# A nanobody against holo-[acyl-carrier-protein] synthase

Holo-[acyl-carrier-protein] synthase activates acyl carrier protein by attaching a phosphopantetheine arm to it. The enzyme from *Slackia equolifaciens* was the target here, and the site was a largely helical surface, bordered by loops and a short stretch of strand, that mixed hydrophobic and charged side chains.

Target sequence: MPSPLSQGASMIVGIGTDLFRYSRLAPESLEPNDPFFRRAFTSAEQLQASERSTRFEYLAARFSAKEAIYKAISICGEEFHPGDIEIIDDEDGQPHARLSGKTKRRFERFIASSYSIHISLSHEDDHVLAFALVHTQEGA

Starting nanobody, 113 residues: QVQLVESGGGLVQPGRSLRLSCAASGYTVSVAIMAWYRQAPGKQRELVASIWSDGVTDYADSVKGRFTISRDNGKNTVYLQMNSLKPEDTAVYYCNVGLGKYWGQGTQVTVSS

Structure prediction before any mutation:
Amino acid sequence: MPSPLSQGASMIVGIGTDLFRYSRLAPESLEPNDPFFRRAFTSAEQLQASERSTRFEYLAARFSAKEAIYKAISICGEEFHPGDIEIIDDEDGQPHARLSGKTKRRFERFIASSYSIHISLSHEDDHVLAFALVHTQEGA
Amino acid sequence: QVQLVESGGGLVQPGRSLRLSCAASGYTVSVAIMAWYRQAPGKQRELVASIWSDGVTDYADSVKGRFTISRDNGKNTVYLQMNSLKPEDTAVYYCNVGLGKYWGQGTQVTVSS
């Protein structure tokens, strides 16, 4: 009886990237009262964005990160629900991702394991590149 | 590569209807956030309607009850049914995916009294 592939190892679930020219974005859809903004971003994201001098660019980067994460987890047949993928900066300004809602439930059922989501953002001129890596996490 | 091709625009009299189509290739509309925007001369581009992957729709207040966004996943196409058209609806209408990640070239709608 050979040991399973998951014995003592982390397995990559998926990788996602998204490159986005945010100068093409419709800035009116990111206004605080816009239904798109309210549905696409969590209350915590909305609050952090309101604290930024570069609010528009901040939100565009987070949306790109949500798309990257969606691509990384889409092997479980997920629909894209950006409000279920929260990107919040920690005290050091590093972005962290968390799944919620339907997206969390479907994904966690699929992988049947603990997992980690890692994201990285790069900016150049009016472009943002989002990178996402999702892997299983061997728990104690 | 992603292409969005709008069609169905034209010149119509007030009170009439038009149906716009946005045919997508290189992108699957059933898992996307798709939207129609419009831009009138001298005005900022504005959201008209959106349809989300779960089928939820949103509309600008100025078009609620008159316009309907829908999609046909089998044809990979999104539609905008525009009823009771008004001169104020005159604009270039653009199909969009992902907050502006990809745009169509636009189709002109002119409502002339």

Residues are numbered sequentially along each chain, with no antibody numbering scheme. All structures were predictions, and every outcome came from a computed interface score, untested by experiment. Each mutant was built on the best design so far, the incumbent, and compared with it.

At the start, the nanobody's Ile33 (CDR1), Trp52 (CDR2) and Leu99 (CDR3) gathered around target Phe36. CDR2 also reached target Arg39 and the loop containing Phe80, while Lys101 in CDR3 faced target Asp18 and Glu67.

## The CDR2 loop and Lys101

The first mutant combined Asp54 to Tyr with Lys101 to Thr, and it was far inferior by the score. Asp54 had formed a salt bridge with target Arg39 and rested against His81. Lys101 had paired with target Asp18 and Glu67 and leaned on Phe20, although it also sat near the like charge of Lys71. The mutant had no reliable predicted placement on the target. Losing charge pairs in two loops was a plausible cause, but neither replacement could be blamed individually.

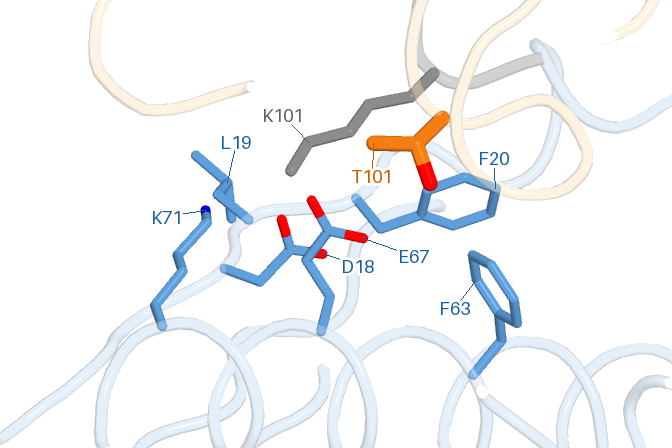
Lys101 to Thr near target Asp18, Phe20, Glu67 and Lys71, with the old side chain in gray, the new one in orange and target residues in blue. Throughout, dashed lines are the polar contacts of just the one model drawn; the text counts only contacts that most of the models share.

Next came Trp52 to Met with Ser53 to Ile, a pair that also proved far inferior. The broad ring of Trp52 had covered target Phe36, Arg39, Ala40 and Pro82, and Ser53 had hydrogen-bonded to the backbone of target Phe80. Methionine offers no flat ring and isoleucine no hydroxyl, so either loss might explain why the model found no convincing complex.

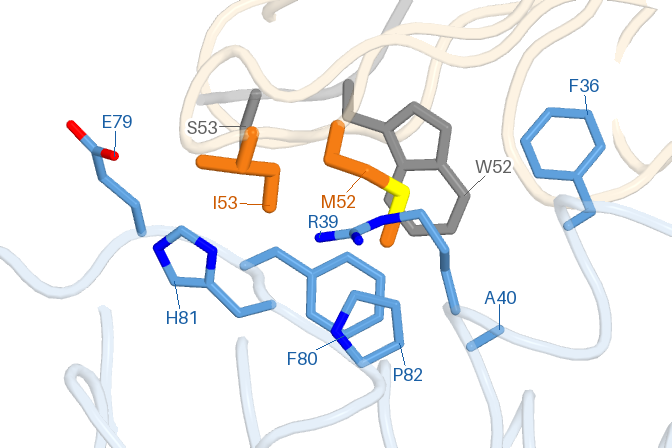
Trp52 to Met and Ser53 to Ile beside target Phe36, Arg39, Phe80 and Pro82.

Ser53 to Thr with Asp54 to Gly left the score about level, and the incumbent stayed. Threonine, which retains a hydroxyl, preserved the hydrogen bond to the target Phe80 backbone and added contact with Glu79. Glycine gave up target Arg39 and His81 and only grazed Glu79. The nanobody's Asp58 took over the salt bridge to Arg39, which may have cushioned the loss.

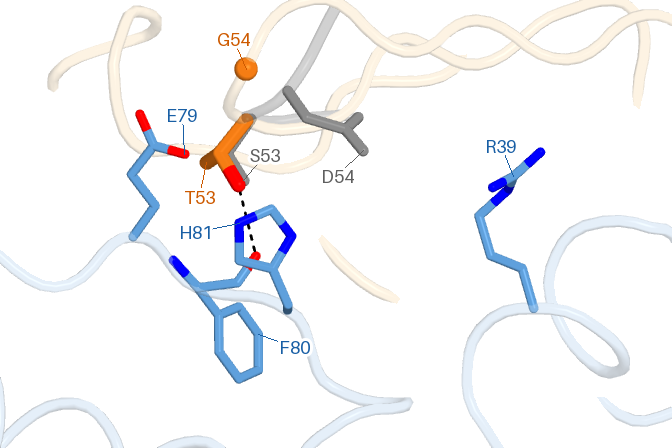
Ser53 to Thr and Asp54 to Gly with target Arg39, Glu79, Phe80 and His81.

## The rim of the interface

Val31 to Thr in CDR1, together with Tyr102 to Ala in CDR3, gave a mutant superior by the score, and it became the incumbent. Position 31 only brushed target Tyr70 and Phe80, both before and after. Tyr102 had skimmed target Arg24, and alanine made no lasting contact. Elsewhere, the salt bridge to target Arg39 passed from Asp54 to Asp58, and Lys101 exchanged its contact with target Phe20 for a hydrogen bond to the Leu19 backbone. These shifts did not clearly explain the gain.

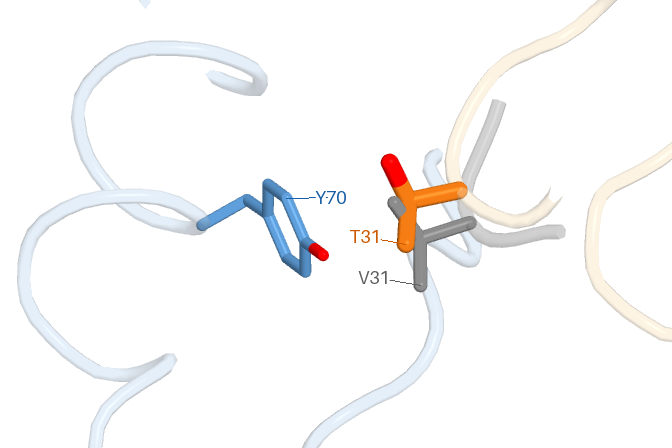
Val31 to Thr next to target Tyr70.

On this new background, Asp54 to His was inferior by the score. Aspartate had lain against target His81, whereas histidine lay against Glu79. Since glycine had been tolerated here alongside Thr53, the trouble may have been the added ring more than the missing charge.

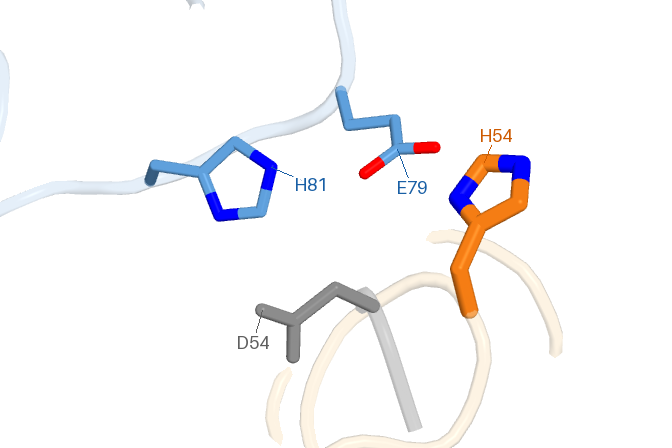
Asp54 to His near target Glu79 and His81.

Gly100 to Val, in CDR3, made the design far inferior. The glycine had made only glancing contact with target Phe20 and Arg24, yet the mutant could not be placed with confidence. Glycine takes little room and allows backbone angles that a branched residue resists, so it may have shaped the loop between Leu99 and Lys101.

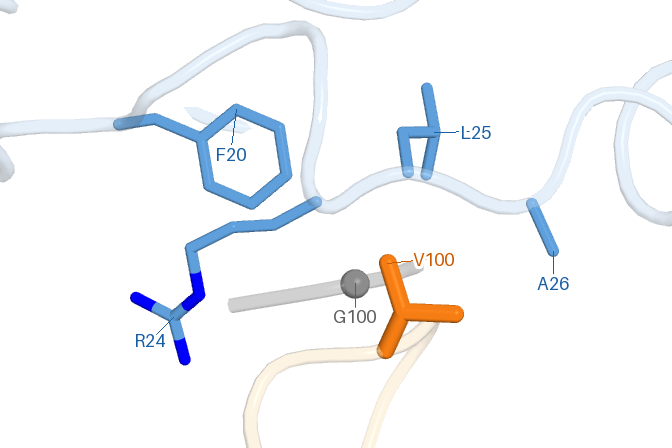
Gly100 to Val beside target Phe20, Arg24, Leu25 and Ala26.

## The hydrophobic and acidic patches

With Trp52 to Val as its only replacement, the next mutant was far inferior by the score. No dependable complex emerged. Valine is hydrophobic but much too small to span target Phe36, Arg39, Ala40 and Pro82 as tryptophan had, which suggested that this position needed a large surface.

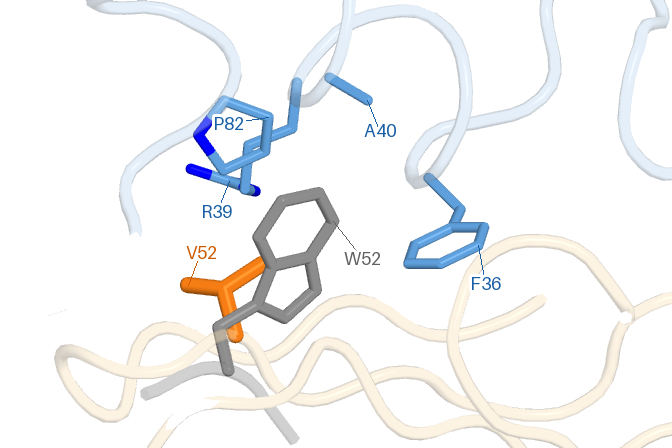
Trp52 to Val facing target Phe36, Arg39, Ala40 and Pro82.

Pairing Thr31 to Ile with Lys101 to Tyr likewise produced a far inferior design. Thr31 had been at the fringe of target Tyr70 and Phe80, while Lys101 had bridged target Asp18 and Glu67 and hydrogen-bonded to Leu19 and Arg24. The mutant's placement was too uncertain to give new contacts. Putting a neutral ring between two carboxylates seemed the likelier cause, though the isoleucine could not be excluded.

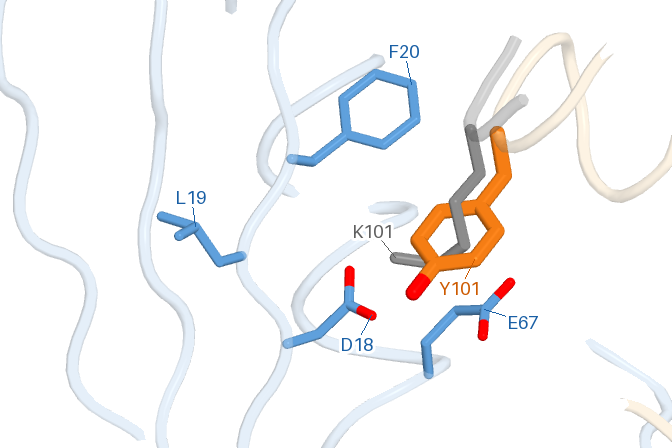
Lys101 to Tyr among target Asp18, Leu19, Phe20 and Glu67.

Gly98 to Ser with Leu99 to Val altered two neighbors in CDR3, and the score rated the result far inferior. Gly98 had scarcely reached target Phe20 and Phe63. Leu99 had nestled among target Leu25, Leu30, Phe36 and Phe63, with its backbone hydrogen-bonded to that of Ala26. The model settled on no clear arrangement for the mutant. Valine may have been too short for that hydrophobic cluster, but serine's share of the loss was unknown.

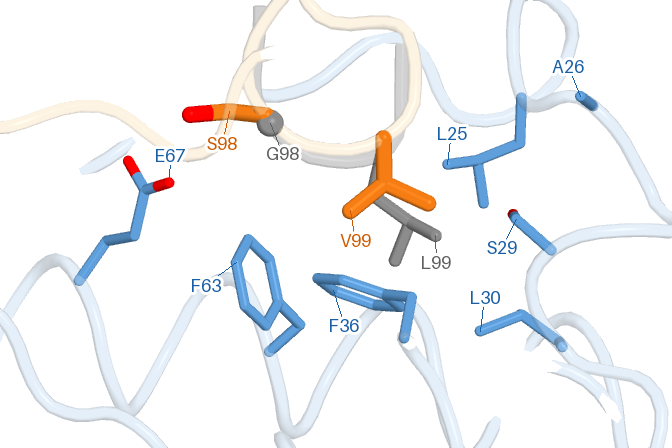
Leu99 to Val and Gly98 to Ser near target Leu25, Leu30, Phe36, Phe63 and Glu67.

The combination of Ile33 to Val and Lys101 to Val was far inferior too, again without a trustworthy complex. Ile33 had touched target Phe36, Phe63, Phe80 and Pro82, and valine has one carbon fewer to fill that space. At position 101, valine could not pair with target Asp18 or Glu67. Three replacements of this lysine had now accompanied large losses, which pointed to its charge, although each had come with a second change.

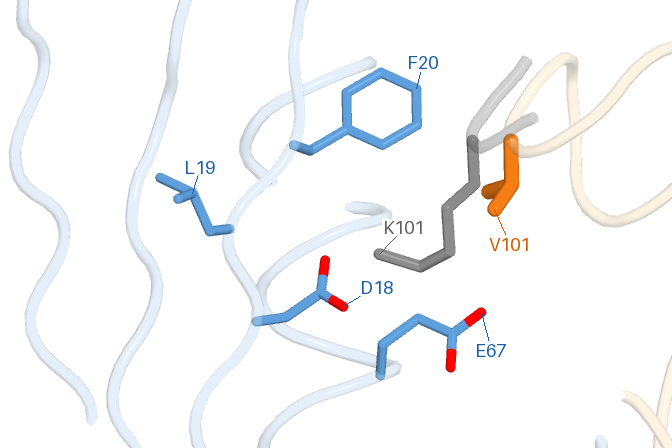
Lys101 to Val with target Asp18, Leu19, Phe20 and Glu67.

Trp52 to Phe with Gly98 to Asn came out far inferior by the score. Phenylalanine kept target Phe36 and Arg39 but no longer reached Ala40 or Pro82. Asparagine gained a hydrogen bond to target Glu67 and contact with Phe80, while Leu99 lost its backbone hydrogen bond to target Ala26. The smaller ring's reduced coverage fitted the earlier results at position 52, but asparagine may also have disturbed CDR3.

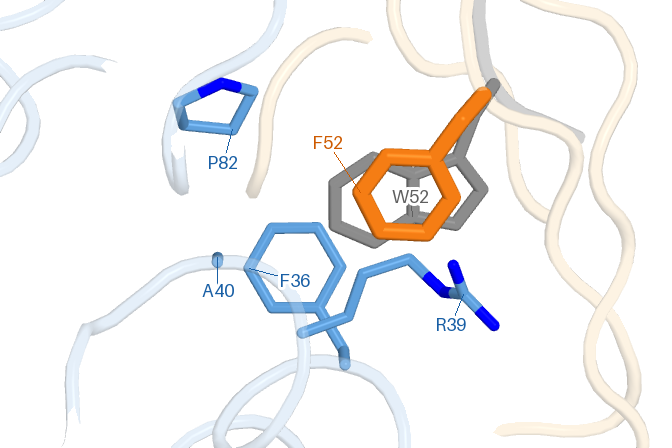
Trp52 to Phe against target Phe36, Arg39, Ala40 and Pro82.

## Around target Glu67 and Arg39

Gly98 to Met was superior by the score and gave a new incumbent. Where glycine had hardly met target Phe20 and Phe63, methionine settled against Phe63, Glu67 and Phe80. Its flexible, nonpolar side chain probably filled vacant space by the two aromatic rings. Serine and asparagine are shorter and polar, though their accompanying replacements prevented a clean comparison.

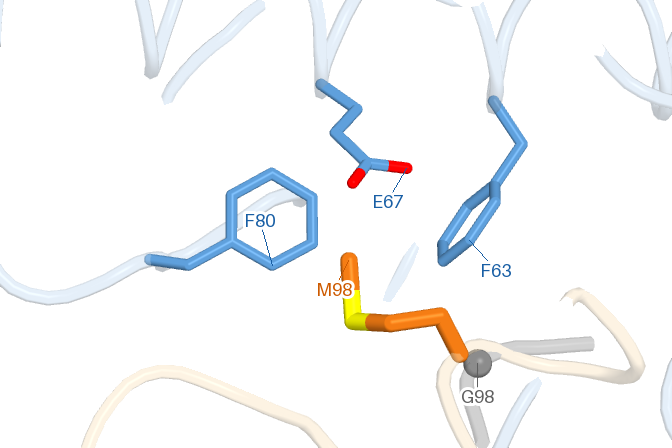
Gly98 to Met beside target Phe63, Glu67 and Phe80.

A mutant carrying Asp54 to Tyr and Gly100 to Asp was far inferior to that incumbent. The nanobody shifted on the target, and position 54 left target His81 for Tyr70, Lys71 and Phe80, hydrogen-bonding to Lys71. Asp100 stayed marginal, brushing target Arg24 and Ala26 where glycine had brushed Phe20, Arg24 and Leu25. The nanobody's Leu47 and Val56 gained contacts, but Ile33 lost target Phe80 and Pro82, and Tyr27 lost a hydrogen bond to target Glu67. The new contacts apparently did not make up for the old, and either replacement could have driven the shift.

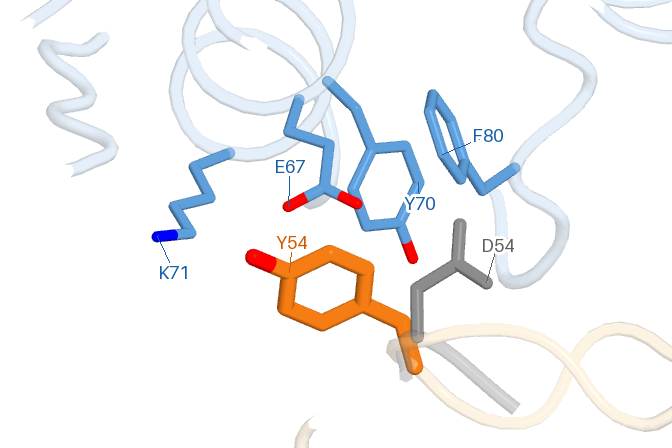
Asp54 to Tyr with target Glu67, Tyr70, Lys71 and Phe80, the old binder laid onto the new pose.

Tyr27 to Arg in CDR1 and Asp58 to Phe in CDR2 were together superior by the score, and both entered the incumbent. Arginine turned the hydrogen bond with target Glu67 into a salt bridge. Phenylalanine surrendered the salt bridge to target Arg39 but lay against that residue and Pro35, both good partners for an aromatic ring. Asp54 resumed pairing with Arg39, and Ser53 gained contact with target Phe80. The design thus seemed to add packing without leaving Arg39 unpaired, although the credit could not be divided between the replacements.

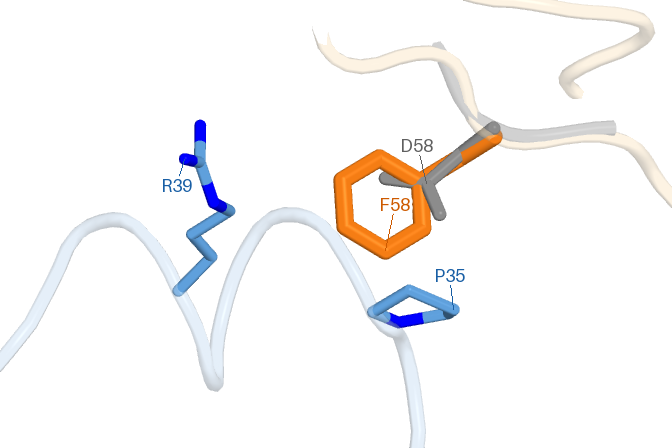
Asp58 to Phe beside target Pro35 and Arg39.

Gly100 to Thr was far inferior by the score. Glycine's light contact with target Phe20 and Arg24 gave way to a complex the model could not resolve. Nonpolar, acidic and polar side chains had all fared badly here, two of them as lone replacements, suggesting a need for glycine's small size or backbone freedom.

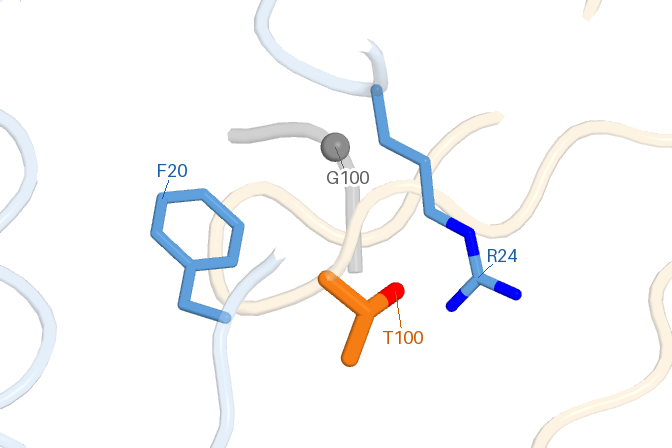
Gly100 to Thr near target Phe20 and Arg24, the mutant laid onto the earlier design's pose.

## The interface as a whole

The best design carried Tyr27 to Arg, Val31 to Thr, Asp58 to Phe, Gly98 to Met and Tyr102 to Ala. It was far superior to the start by the score, with moderate confidence in its predicted interface.

Final sequence: QVQLVESGGGLVQPGRSLRLSCAASGRTVSTAIMAWYRQAPGKQRELVASIWSDGVTFYADSVKGRFTISRDNGKNTVYLQMNSLKPEDTAVYYCNVMLGKAWGQGTQVTVSS

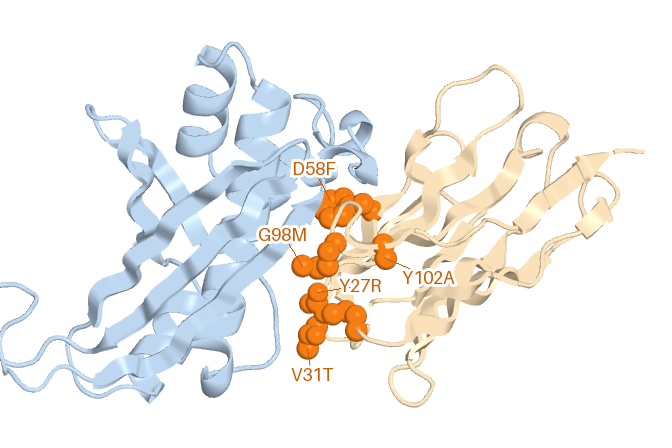
The whole final complex, with the target in pale blue, the nanobody in pale orange and the side chains that differ from the start as orange spheres.

The predictions favored broad hydrophobic coverage of target Phe36, Phe63, Phe80 and Pro82. That meant tryptophan at nanobody position 52 and a long nonpolar methionine at 98, supported by Ile33 and Leu99, which were only ever shortened alongside other changes. Framework residues Tyr37, Arg45 and Trp103 extended the interface along the target helix and loop from Arg24 to Ser29, but were never varied.

Around that core, the favored design offered positive side chains to the target's acidic patch, with Lys101 meeting Asp18 and Glu67, and Arg27 meeting Glu67. It had a small hydroxyl residue at 53 for the target Phe80 backbone, and met target Arg39 with an acid at 54 and an aromatic ring at 58. The predictions argued against shrinking Trp52, placing a bulky ring at 54 or giving Gly100 a side chain, and, less directly, against removing the charge of Lys101.